# Designing a minibinder against a ribonuclease P protein

The target is the ribonuclease P protein component of a Deltaproteobacteria bacterium: MPVAVRPRQGLPASCRLRNSREYAQAWRQGQRCNTANFIVIALTGSATGARLGITVSRKVGNAVCRNRLKRWIREFFRVHRVAINSGVDLSIVARPGAAGLVHGQLEQELHEALRRLKVYGDA

The starting binder is an 85-residue helical miniprotein: SRRAEYLARADALLAELDELADAEDGNLERLRSIYRRAMRVIEEYEAEFPEQESEAEDEDDPDLLFAEKVNMLFYEIYELRDRLQ

Co-folded model of the target and the binder:
């Protein structure tokens, strides 16, 4: 049985951007896609699998709302990770407008961002 | 701790970005000053803790917390830059 990810603590370490260097590198060198409610950054890194960094804007509602968005973004990543190109680091920032999203809208918007970034592997 | 000091410096810069975003006299020069100081904090942190390849399972890991603040700093700086240009 896989180890459960605790809701308040984010993704397992193996699936995360792990240090400030990796976050900064994504911003400096990554391809950015801005949507209405997210900034999604993709950078081809040295890792063999896709990894995720999440930040929710300080202006997005209360802690319950921010934690819900983090949980939904982690779920999105978990579901789509196998389809993402090998070695891609994703950094996803939830903008203030994300507070109003329902889960399906979040999934559609992030999926479209990944498509525009061309980070899905060719079939 | 030293990590806590870096976290506090990052938070102070985020507060400066909030003030700049609300300021009537906000401009790119003030933003560039914040950007340079943010980059210095990041560089100093990485120089002081170069071996922190966190495999932490704990979301309270200070290296992870600092990395998340770095992401927020870039986000806020880039959002404000686009508005002020």
């Amino acid at each position: 049985m896989p180890v459960a990810v605790r809701p308040r603590q984010g993704l397992p370490a193996s699936c995360r951007l792990r240090n400030s260097r990796e976050y900064a590198q994504a911003w400096r060198q990554g391809q950015r896609c801005n949507t209405a409610n997210f900034i999604v950054i993709a950078l081809t890194g040295s890792a063999t699998g896709a990894r995720l960094g999440i930040t929710v804007s300080r202006k997005v509602g209360n802690a319950v709302c921010r934690n819900r968005l983090k949980r939904w973004i982690r779920e999105f990543f978990r579901v789509h990770r196998v389809a993402i190109n090998s070695g891609v680091d994703l950094s996803i920032v939830a903008r203030p407008g994300a507070a109003g999203l329902v889960h399906g809208q979040l999934e559609q918007e992030l999926h479209e961002a990944l498509r525009r970034l061309k980070v899905y592997g060719d079939a | 701790s030293r990590r806590a000091e870096y976290l506090a410096r990052a938070d102070a810069l985020l507060a400066e970005l909030d003030e700049l975003a609300d300021a009537e006299d906000g401009n790119l020069e003030r933003l560039r000053s914040i950007y340079r100081r943010a980059m210095r904090v990041i560089e100093e942190y990485e120089a002081e803790f170069p071996e922190q390849e966190s495999e932490a399972e704990d979301e309270d890991d200070p290296d992870l917390l600092f990395a998340e603040k770095v992401n927020m700093l870039f986000y806020e700086i880039y959002e404000l830059r686009d508005r002020l240009q």

The target site combines helical residues (S20, Y23, A24, W27) with strand residues (I39, T55, V93), bordered by arginines such as R16, R18, R32, R58 and R95. The binder lays its third helix across this surface, with additional contacts from its first two helices and a long acidic loop.

All structures and binding effects here are computed predictions, not experimental measurements. Each variant is made from, and compared with, the best design so far, called the incumbent. Edits always refer to the binder.

## The binder loop and the face around target W27

E51D leaves predicted binding essentially unchanged. Neither glutamate nor the shorter aspartate holds a steady target contact from this loop position. A salt bridge appears elsewhere, between binder D82 and target R32, but the starting design remains the incumbent.

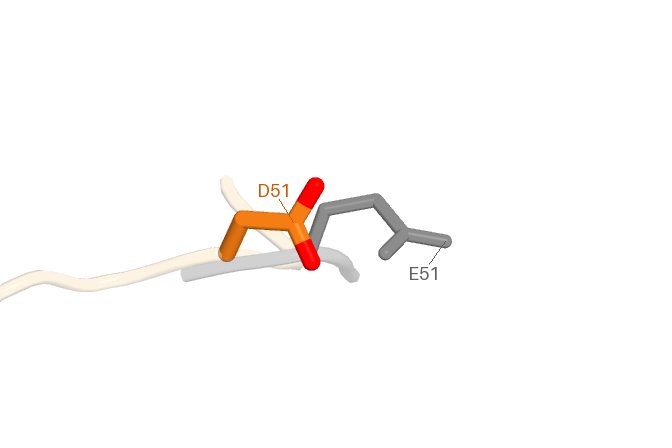
E51D, with no target residue near enough to draw; close-ups show the old side chain in gray, the new in orange and any target residues in blue. Only one of the repeated predictions is pictured each time, with dashes for its possible hydrogen bonds; a bond that most other predictions lack is treated as absent in the text.

With L7F/A15E/E51D, predicted binding is stronger. Positions 7 and 15, in the first helix, make no lasting target contact before or after, but D51 now forms a salt bridge with target R18. Binder E68 also pairs with target K70, and binder I42 replaces F66 and A67 against target S20. Since E51D alone was neutral, the first-helix edits may help by adjusting the pose, though their separate roles are unknown. All three edits are carried forward.

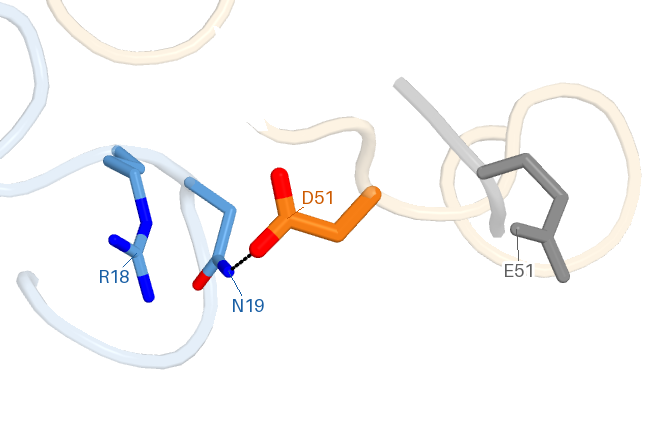
E51D beside target R18 and N19, with the old binder laid onto the new pose.

F74L ranks higher. In the third helix, phenylalanine lay against target Y23, A24 and W27, and leucine keeps only A24 and W27. The smaller, more flexible hydrophobic side chain may fit this patch more comfortably, even though binder R81 moves back near the like charge of target R32. This variant becomes the incumbent.

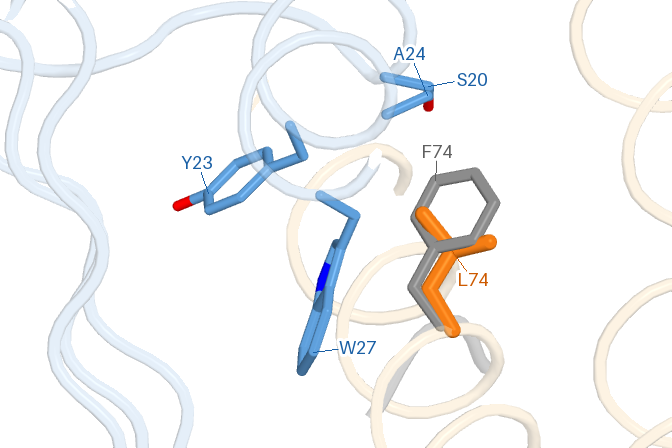
F74L with target S20, Y23, A24 and W27.

## The loop near target R74 and the ends of the third helix

D22E/V41L/E59D lowers predicted affinity. Positions 22 and 41, in the first and second helices, have no stable target contact in either form. In the loop, E59 formed a salt bridge with target R74 that D59 does not keep, and binder N71 also loses its hydrogen bond to target W27. Either loss could contribute, but the three edits cannot be separated here.

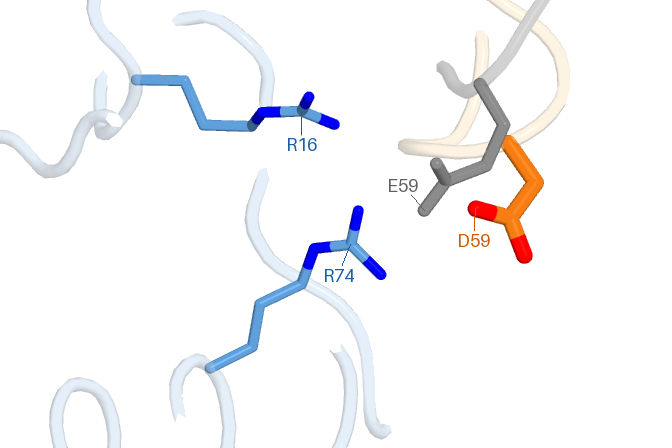
E59D with target R16 and R74.

E59D alone also weakens predicted binding. Aspartate keeps the charge but is one methylene shorter, and it only grazes target N67 and R74. Neighboring binder D58 picks up salt bridges to target R16 and R74, which apparently do not compensate in this variant. Glutamate's extra reach seems useful.

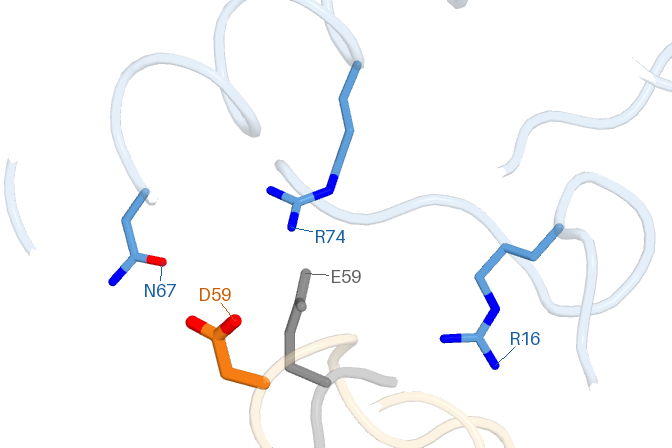
E59D with target R16, N67 and R74.

R81P is predicted to be very harmful. The edit removes a positive charge near target R32, which might be expected to help, and proline makes no steady contact in its place. However, proline lacks the backbone NH needed for helical hydrogen bonding and probably distorts the end of the third helix. Consistent with a wider disturbance, binder L64 leaves target R18 and binder M72 leaves target S57.

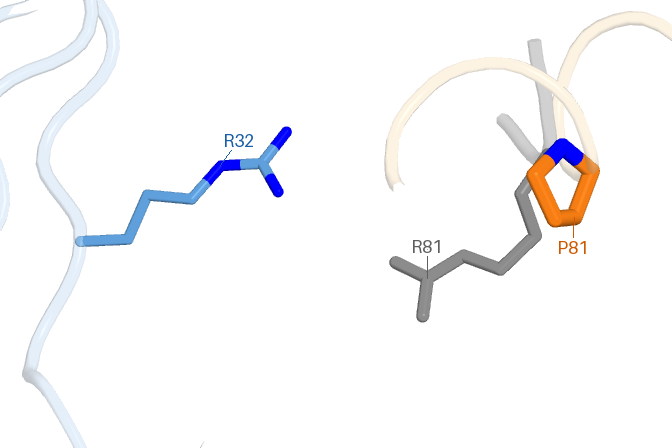
R81P near target R32.

L65V is predicted to be harmless, though it brings no gain. Neither side chain engages the target from this position early in the third helix, and the incumbent stands.

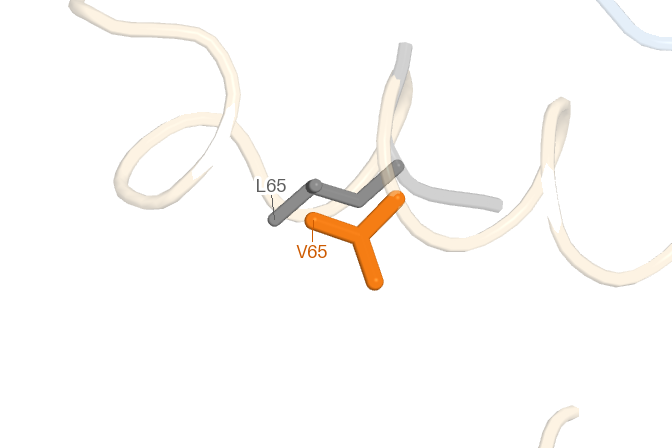
L65V, with no target residue close enough to show.

## The charged rim

The modelled interface deteriorates with A10L/E46Y/E76L. Position 10, in the first helix, stays out of contact. In the second helix, E46 made a salt bridge with target R21 and hydrogen bonds to the backbone of target S20 and R21. Tyrosine rests against target N19, S20 and R21 and still hydrogen-bonds to S20, but cannot supply the charge.

In the third helix, L76 gives up the salt bridge from E76 to target R58, and binder L14, D18 and M72 lose that arginine too. Removing acids that face arginines is a plausible cause, though no edit is isolated.

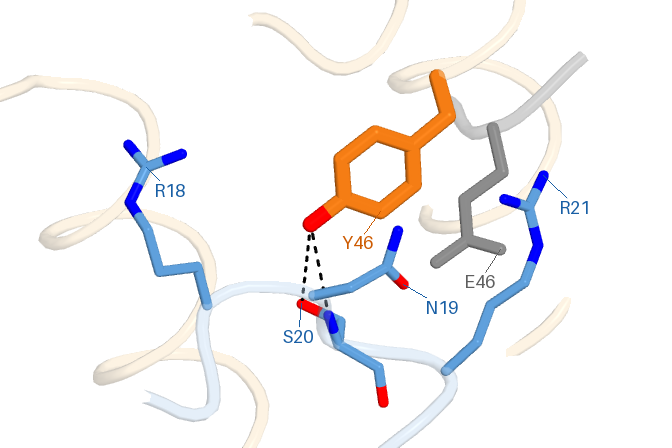
E46Y with target R18, N19, S20 and R21.

Q52D/E59T/Y78D ranks much lower. In the loop, position 52 loses its faint contact with target R18, and T59 merely brushes target G10 where glutamate paired with target R74. In the third helix, D78 still touches target W27 and adds a salt bridge to target R32, but offers far less nonpolar surface than tyrosine. The hydrogen bond from binder N71 to target W27 also disappears. Whichever edit matters most, a new charge pair does not ensure a better design.

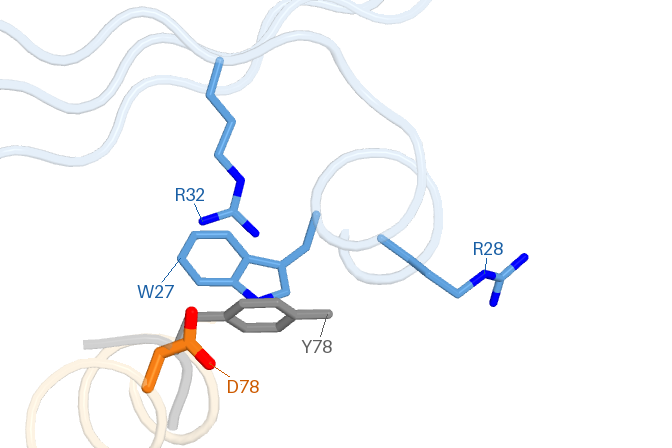
Y78D with target W27, R28 and R32.

E43D/E59D ranks level with the incumbent, which stays. Position 43, in the second helix, has no steady target contact with either acid, while D59 again trades the salt bridge to target R74 for a marginal contact. E43D may offset the cost seen with E59D alone, but the contacts do not show how.

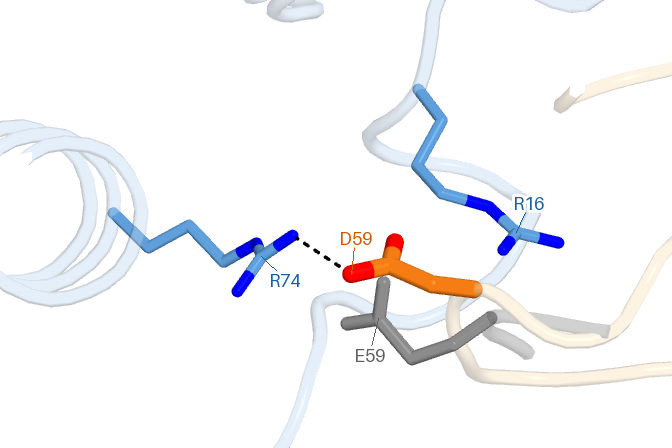
E59D near target R16 and R74.

Predicted affinity decreases with L14M/I42V/E76F. Two edits preserve their contacts: first-helix M14 still meets target R58, and second-helix V42 still meets target S20. F76, however, only skims target S57 and R58, where glutamate formed a salt bridge to R58. Binder M72 loses that arginine as well, and binder Y75 loses target S57. Both hydrophobic replacements of E76 occur in lower-ranking variants, which suggests that an acid suits this position, although neither is tested alone.

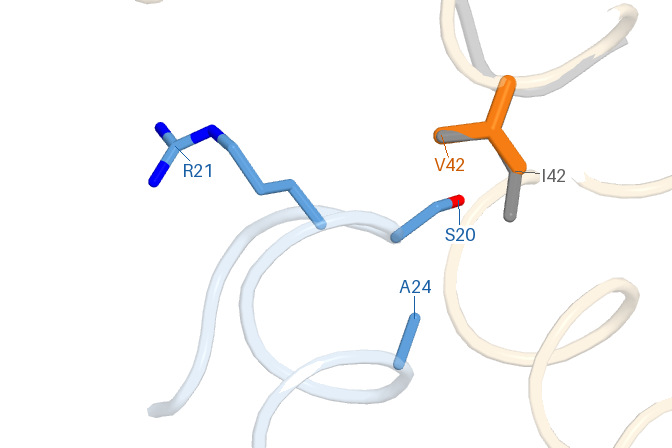
I42V with target S20, R21 and A24.

E19A/E59D makes predicted binding much weaker. D59 again lacks the salt bridge to target R74, while binder D58 pairs with target R16 and R74. Position 19, in the first helix, has no steady target contact before or after, so the contacts do not explain why the drop exceeds that of E59D alone. Losing a negative charge opposite so basic a surface is one possibility.

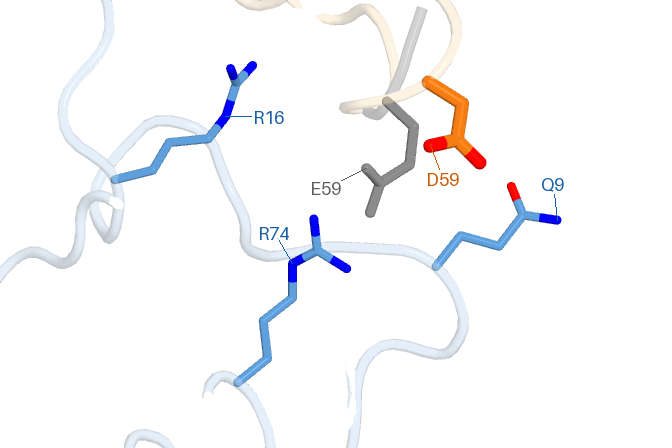
E59D with target Q9, R16 and R74.

S54D has no appreciable effect on predicted affinity, and is not kept. The loop serine had only a glancing contact with target R18, and aspartate makes no lasting one. An added acid seems to achieve little here without a partner.

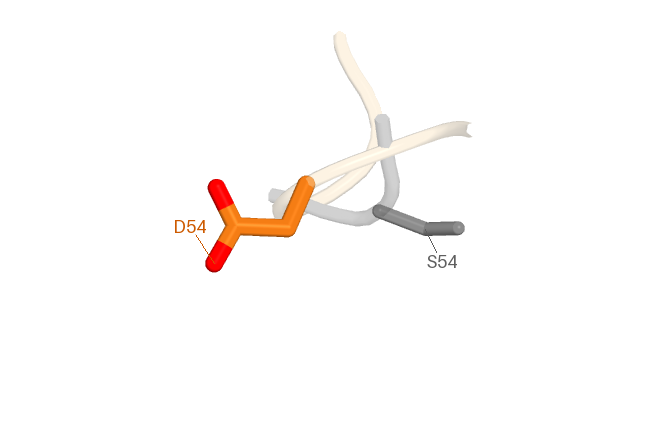
S54D, with no target residue within drawing range.

## The central contacts and the supporting helices

With Y75I, the modelled interface deteriorates sharply. From the third helix, tyrosine spans target W27, I39, S57 and V93, whereas isoleucine reaches only W27 and V93. Binder N71 also loses its hydrogen bond to target W27, and binder V70 and L64 lose their contacts with target S20 and R18. Hydrophobicity alone is apparently insufficient: the long, flat ring seems necessary to cover this surface and seat the helix.

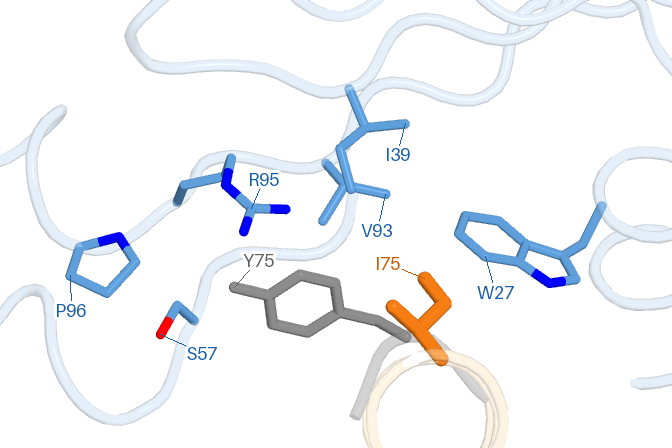
Y75I with target W27, I39, S57, V93, R95 and P96.

L74Y/Y78I/R83L, all in the third helix, greatly reduces predicted affinity. Y74 retains target A24 and W27 and adds a hydrogen bond to target R28. I78 still touches target W27, and position 83 stays out of contact. Elsewhere, binder I42 loses target S20, binder E46 loses its hydrogen bond to that residue's backbone, and binder Y75 loses target S57. A ring at 74 may be too bulky, in keeping with F74L, but the other edits could share the blame.

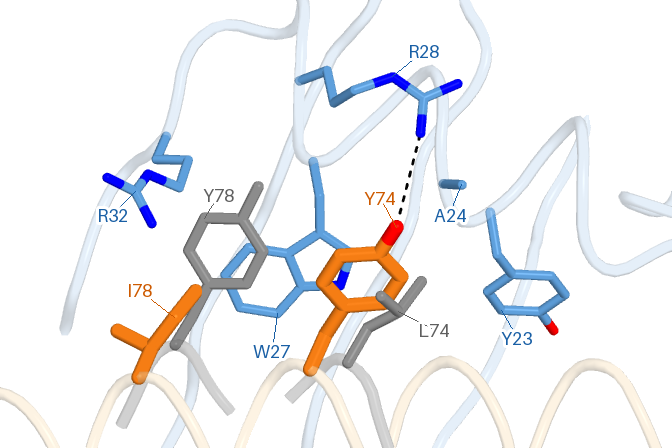
L74Y and Y78I with target Y23, A24, W27, R28 and R32.

A10V/E43D improves the modelled interface. Neither position, in the first and second helices respectively, holds a steady target contact before or after. Binder M39 gains a contact with target A24 and binder M72 loses one with target S57, but the M39 contact also appears in neutral and weaker variants. The benefit may come from packing within the binder; the contacts leave it unexplained. Both edits are kept.

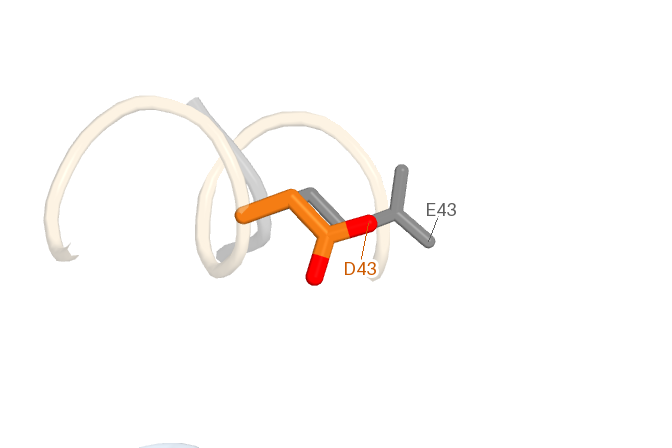
E43D, with no target residue near enough to appear.

## The interface as a whole

The best design carries L7F/A10V/A15E/E43D/E51D/F74L. It ranks far higher than the start, and its interface is predicted with confidence.

Its sequence is: SRRAEYFARVDALLEELDELADAEDGNLERLRSIYRRAMRVIDEYEAEFPDQESEAEDEDDPDLLFAEKVNMLLYEIYELRDRLQ

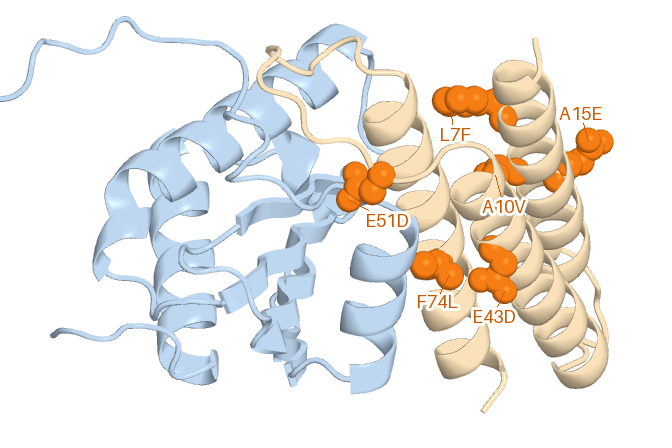
The final complex, with the target in pale blue, the binder in pale orange and side chains that differ from the start as orange spheres.

The predictions favor a helix laid across target W27 and its neighbors. The clearest preferences are a large aromatic, tyrosine, at binder position 75, reaching target W27, I39, S57 and V93, and a moderate aliphatic, leucine, at 74, against target A24 and W27. Binder N71 supplies hydrogen bonds to target W27 and T55. Binder Y78 also covers W27 and is best retained, though it was only changed alongside other edits.

Around this center, the predictions favor acids placed within reach of basic residues. Binder D18 and E76 pair with target R58, binder E46 with target R21, binder D51 with target R18, and binder E59 with target R74, where glutamate generally fares better than aspartate. Binder D58, E68, E79 and D82 complete the rim against target R16, K70, R95 and R32, respectively, although these positions were not varied.

The predictions argue against proline in the third helix and a smaller side chain at 75 and, less firmly, against a ring at 74 or replacing paired acids with uncharged residues. Positions away from the target can also shift the ranking, so edits there need evaluating even when they make no contact.